Designing a minibinder against a Sphingobacterium peptidase domain

The site on this Peptidase S24/S26A/S26B/S26C domain-containing protein from Sphingobacterium poses a mixed chemical problem. Its strands offer backbone hydrogen bonds, its aromatic and aliphatic side chains offer nonpolar surface, and charged residues lie nearby. A binder has to cover this surface while compensating any polar group it takes out of water.

Target sequence: MSHILPITIKNSVFFEHVLEYINAGKEVVFTVRGSSMSPFLKEKDLITVKPLKGITLKIGHIVLAYFENGYILHRIVRLDKQHVFLAGDANLVQIEKVERQSVIGFLCEATRNKKNVPLYTSRVMCFAQFWYYVRPVRRVWAKLFKRKINL

Starting minibinder, 94 residues: QFILFLAESVVVDLIAEAIAASDPSLSEEEARRIAEELFRGAEEAFDAAYDRGESGRSGTSQFEAPNGSIWSLSFSYDPAENEFILYITRLRPQ

All structures and binding outcomes here are computer predictions, not measurements. Each variant makes replacements in the binder and is compared with the reference, meaning the best design so far, initially the starting sequence.

1. D51Q and L86N are made together. D51, in helix 2, forms a salt bridge with target K44, while L86, in strand 3, pairs its backbone with target I9. Predicted affinity is lower. The variant cannot be placed reliably on the target, and either the lost charge or the newly polar strand residue could be responsible.

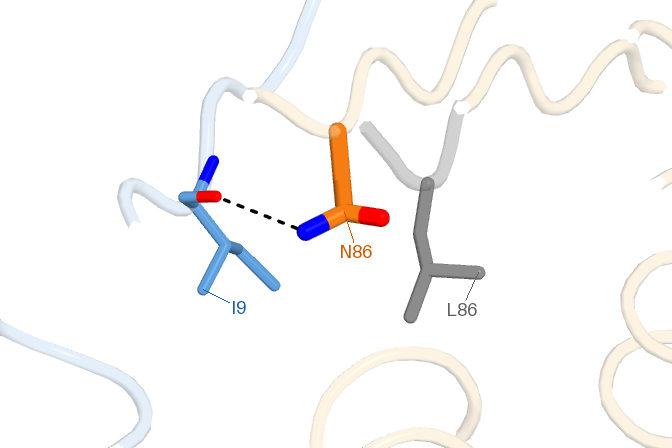
L86N beside target I9, with the old side chain gray, the new one orange and the target blue. Dashes in these pictures mark polar contacts in a single prediction; the description keeps to bonds found in a majority of the models.

2. D51Q alone swaps the acid that pairs with target K44 for a neutral amide. It ranks worse. The model offers no dependable bound structure, but losing the attraction to lysine is a plausible cause. This replacement is enough to impose a penalty, leaving the effect of L86N unresolved.

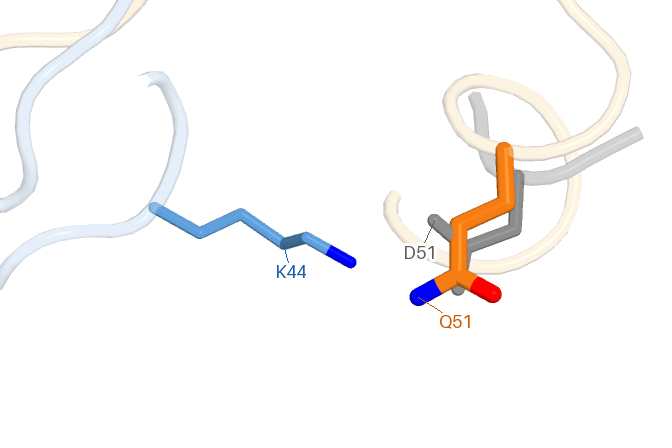
D51Q near target K44, with the variant overlaid on the earlier design's pose.

3. E83R reverses the charge of a strand 3 residue that rests against target K10 and N11 and hydrogen-bonds to the latter's backbone. It is predicted to be deleterious. Its contacts are uncertain, though arginine may sit poorly near the positive lysine.

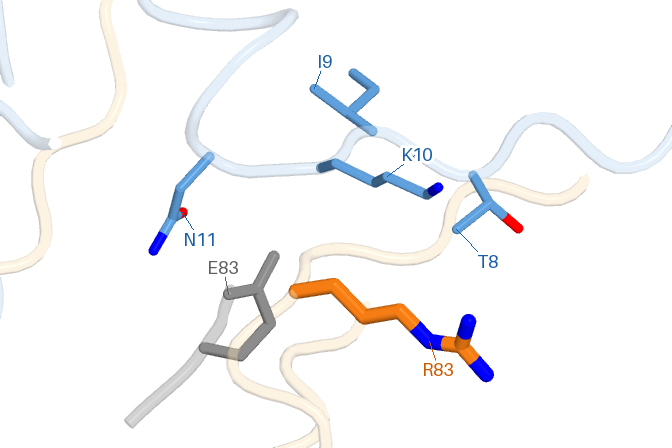
E83R with target T8, I9, K10 and N11.

4. S9D puts an acid in helix 1, where serine only grazes target Y21, V28 and V29. The replacement is predicted to be neutral and is not kept. D9 leans on target Y21, and binder N82 and F84 gain backbone hydrogen bonds to target N11, while binder I3 leaves target M37. These shifts may offset each other.

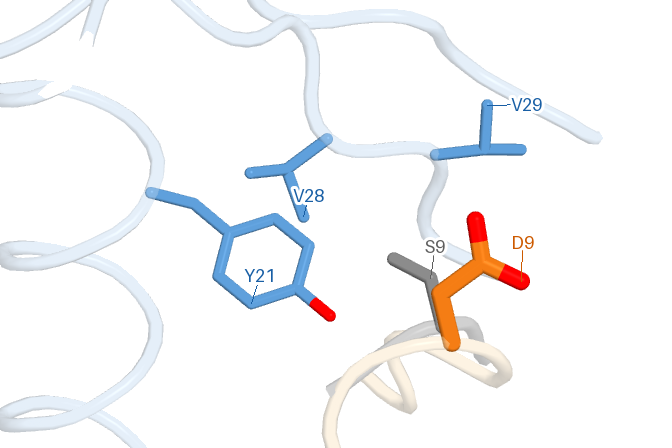
S9D with target Y21, V28 and V29.

5. L4R changes a loop residue whose backbone bonds to that of target R33, and D51E lengthens the acid paired with target K44. Predicted affinity is much lower. No trustworthy bound arrangement emerges. Repulsion between the arginines or a misaligned salt bridge could contribute, but the effects cannot be separated.

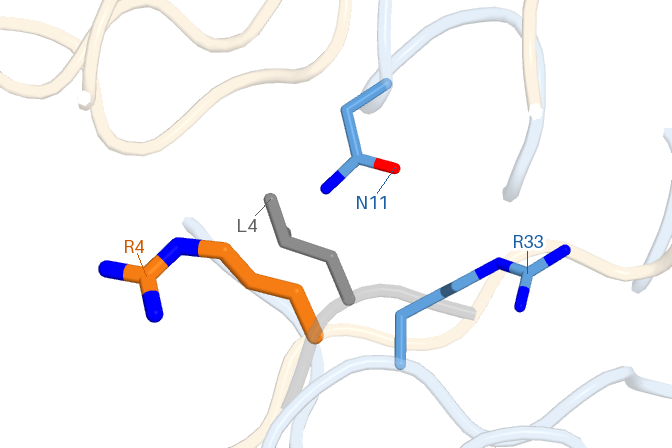
L4R with target N11 and R33.

6. A7L enlarges a loop residue lying against target F30, while D51W replaces the partner of target K44 with an uncharged aromatic. The variant underperforms in silico, and its placement is uncertain. Crowding at binder position 7 is possible, although the missing acid could suffice, as D51Q suggests.

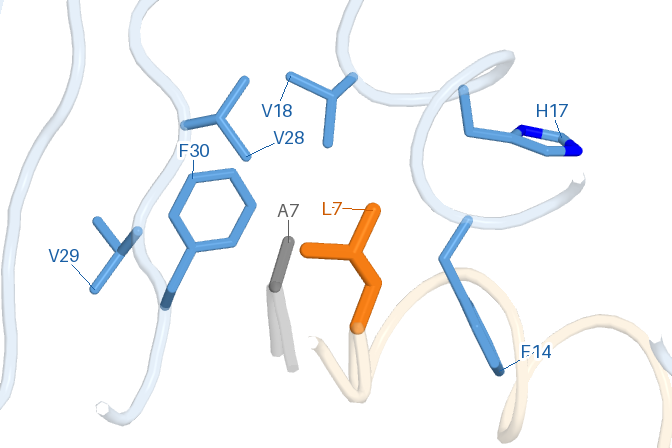
A7L among target F14, H17, V18, V28, V29 and F30.

7. F75L trims a strand 2 residue in marginal contact with target R33. Predicted affinity is essentially unchanged, so the reference stands. L75 has no persistent target contact. Elsewhere, binder V10 takes over from L6 against target F14, and binder F46 and E83 lose packing with target R33 and K10, respectively. Position 75 seems peripheral to the interface.

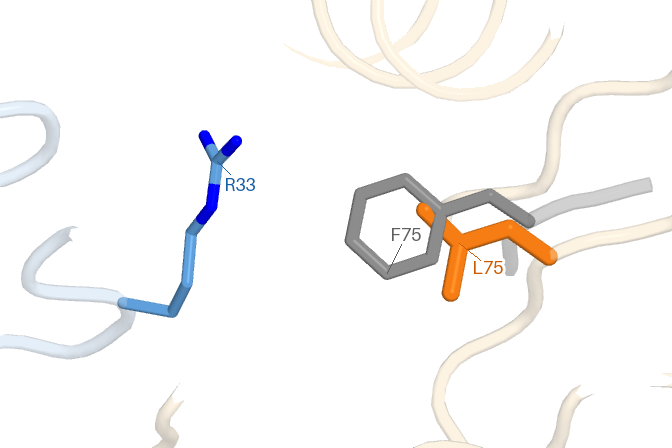
F75L near target R33.

8. F5R introduces a charge where a loop phenylalanine nestles against target F30 and L73, and F46Y adds a hydroxyl to the helix 2 ring touching target R33. The pair is computed to be unfavorable. New contacts cannot be assigned reliably. Placing arginine on a nonpolar patch is a likely cost, but the tyrosine may also matter.

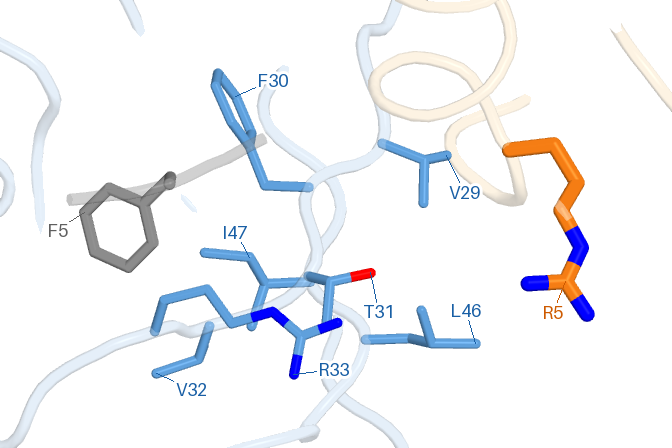
F5R near target V29, F30, T31, V32 and R33, with the variant overlaid on the earlier design's pose.

9. A7M replaces the methyl group beside target F30 with a long, flexible side chain. It ranks worse and yields no well-defined complex. Space at this position is probably limited, a reading also consistent with the A7L variant.

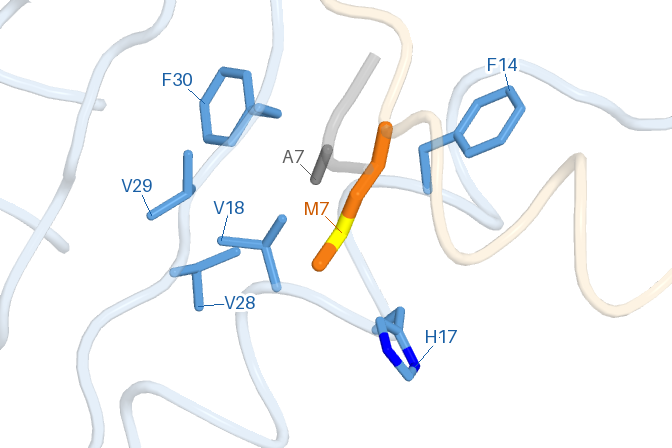
A7M among target F14, H17, V18, V28, V29 and F30.

10. E83V puts a short, branched hydrocarbon in place of the glutamate touching target K10 and N11. Predicted affinity drops. The bound geometry is unresolved, but valine cannot form side-chain hydrogen bonds and may be too short to find compensating packing.

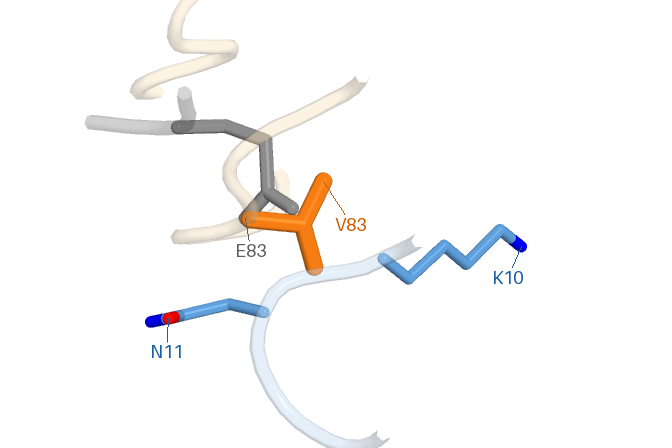
E83V with target K10 and N11.

11. A7S adds a hydroxyl next to target F30, and R57W replaces a loop arginine that forms a salt bridge with target E43. The variant ranks about level with the reference and is not adopted. S7 touches target F14 and F30 and hydrogen-bonds to the backbone of target V29, whereas W57 finds no lasting partner. A gain at one position may cancel a loss at the other.

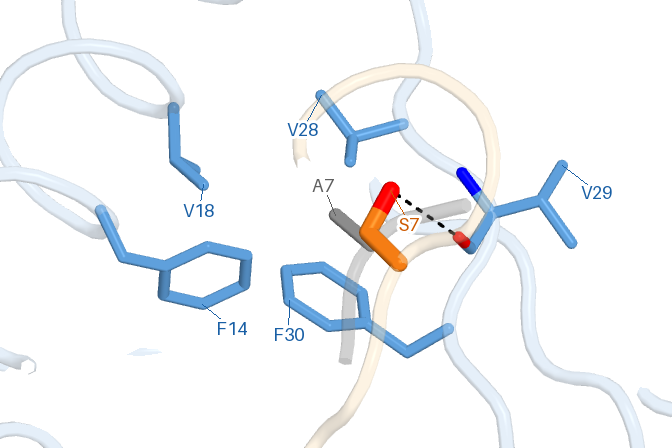
A7S with target F14, V18, V28, V29 and F30.

12. A7S is now paired with F46L, changing the alanine against target F30 and the phenylalanine against target R33. Predicted affinity is much higher, and this variant becomes the reference. S7 again meets target F14, F30 and the V29 backbone, while L46 maintains contact with target R33. Binder V10, A18 and N82 gain contacts with target F14, I7 and N11, respectively, though some packing is lost elsewhere. The serine's hydrogen bond may pay off with binder R57 intact, and leucine may fit better, but this comparison cannot divide the credit.

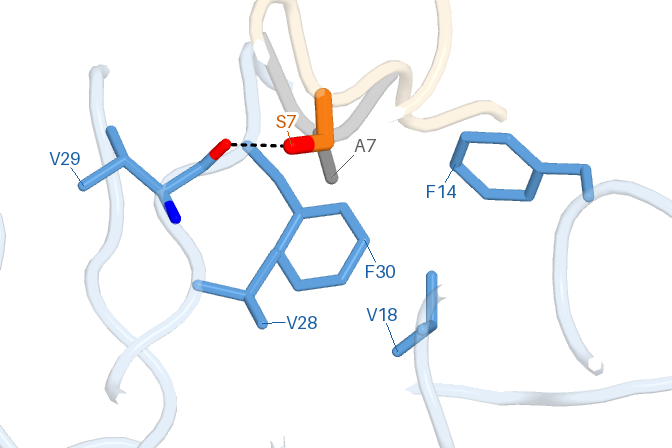
A7S beside target F14, V18, V28, V29 and F30.

13. E43M replaces the binder's helix 2 glutamate, which forms a salt bridge with target R33, with a nonpolar residue of similar length. It is computed to be unfavorable. M43 only brushes the arginine, and binder F2 loses contact with target H74. The negative charge therefore appears to matter here.

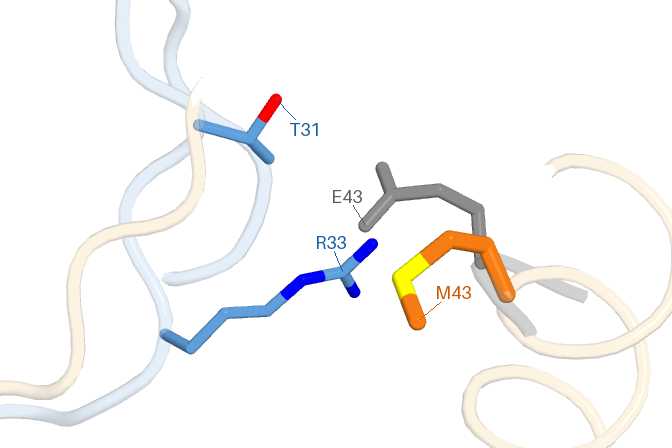
E43M with target T31 and R33.

14. S7A removes the hydroxyl that bonds to the backbone of target V29, leaving binder L46 in place. The variant underperforms the reference in silico. Alanine still touches target F14 and F30, but the hydrogen bond disappears, as does some packing by binder F2, F84 and I88. This reversion isolates a contribution from serine, most likely through its hydroxyl, and S7 stays.

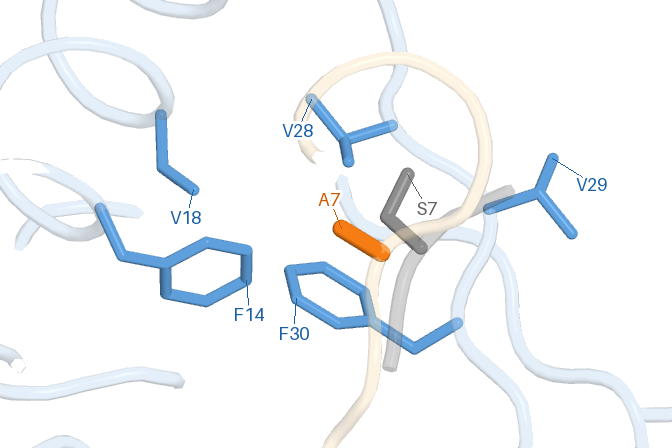
S7A with target F14, V18, V28, V29 and F30.

15. E83W places a large aromatic in strand 3, where the reference's glutamate rests on target N11. It is predicted to be beneficial and joins A7S and F46L in the new reference. W83 keeps that contact and reaches target F14 and F15, although binder N82 and F84 lose contacts with target N11. The broad indole probably repays the loss of glutamate through aromatic packing that valine and arginine cannot match. Those residues were tried in the starting design, however, so the background also differs.

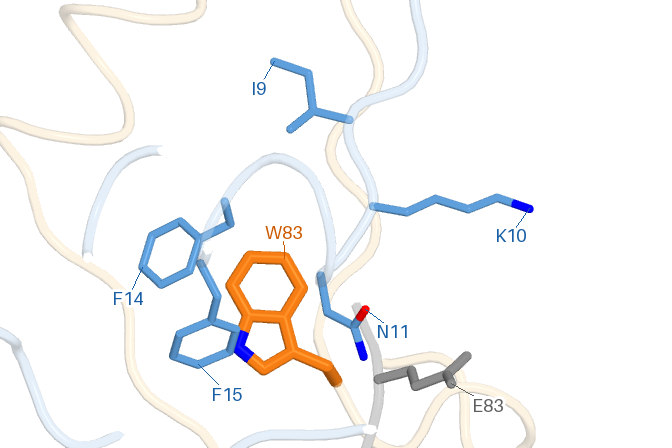
E83W with target I9, K10, N11, F14 and F15.

16. Y87R changes a strand 3 tyrosine that skims target P6, I7 and T8. It is predicted to be neutral and is not carried forward. R87 settles against target P6, and binder F5 regains target L73, while binder Y50 loses target K44. A new contact need not bring a net gain.

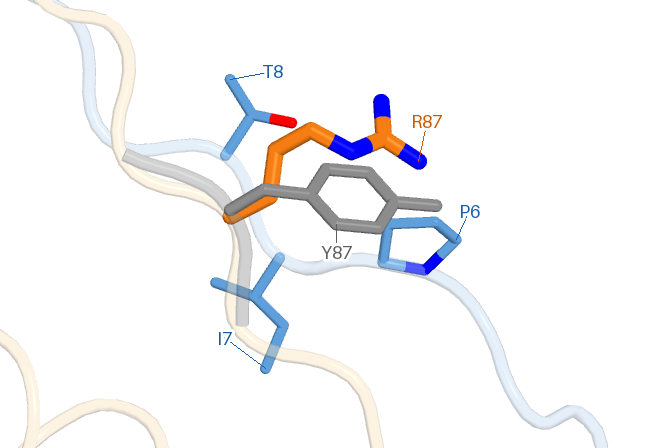
Y87R with target P6, I7 and T8.

17. L4S and L6W alter loop residues whose backbones pair with target R33 and T31, respectively, with L4 also lying against the arginine. The variant ranks worse. These contacts persist, and W6 adds packing with target F14, but binder D13 loses its hydrogen bond and packing with target H17, and binder W83 leaves target F15. The altered loop may unsettle the fit along the target's helical surface.

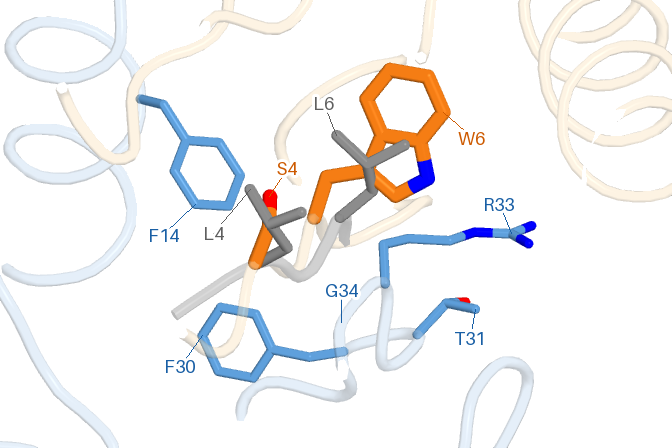
L6W and L4S with target F14, F30, T31, R33 and G34.

18. L6W alone enlarges the residue paired with the backbone of target T31. Predicted affinity is far lower. The backbone bond survives, but W6 does not pack against target F14, and binder D13 and W83 again lose target H17 and F15. Tryptophan's bulk probably drives these losses. The milder penalty alongside L4S suggests that a smaller residue nearby helps the loop accommodate the ring.

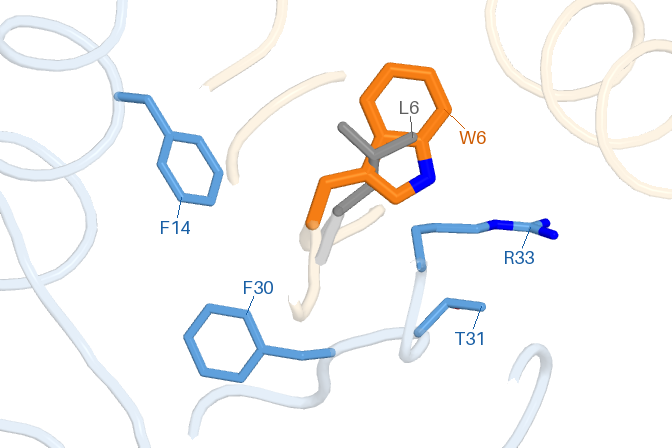
L6W with target F14, F30, T31 and R33.

The best design overall is variant 15, carrying A7S, F46L and E83W. Its predicted affinity is much higher than that of the starting design, and its interface is modelled with confidence.

Final sequence: QFILFLSESVVVDLIAEAIAASDPSLSEEEARRIAEELFRGAEEALDAAYDRGESGRSGTSQFEAPNGSIWSLSFSYDPAENWFILYITRLRPQ

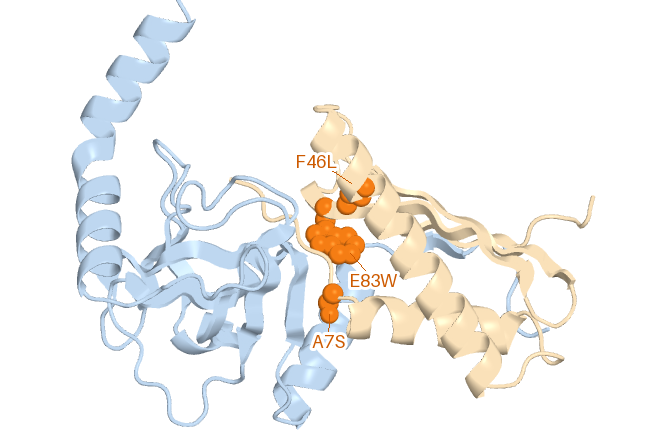
The whole final complex, with the target pale blue, the binder pale orange and side chains that differ from the start as orange spheres.

The predictions favor a binder that pairs backbones with the target's strands: binder L4 and L6 with target R33 and T31, and binder L86 and I88 with target I9 and I7. Nonpolar side chains fill in around this framework, with binder F5 on target F15, F30 and L64, and binder V10, V11 and L14 along the target's helical face. Binder D13 adds hydrogen bonds to target H17 and Y21.

The clearest predicted preferences are a small hydrogen-bonding residue at binder position 7, facing the backbone of target V29, and a large aromatic at binder position 83, reaching target F14 and F15. Acids are favored at binder positions 43 and 51, opposite target R33 and K44. Leucine at binder position 46 and arginine at 57 also appear suitable, though that evidence comes from paired replacements.

The predictions argue against bulk at binder position 7, tryptophan at 6, arginine or valine at 83, and neutralizing the acids at 43 or 51. Arginine at binder position 4 or 5 and asparagine at 86 are suspect but never tested alone, while the replacements tried at 9, 75 and 87 make little computed difference.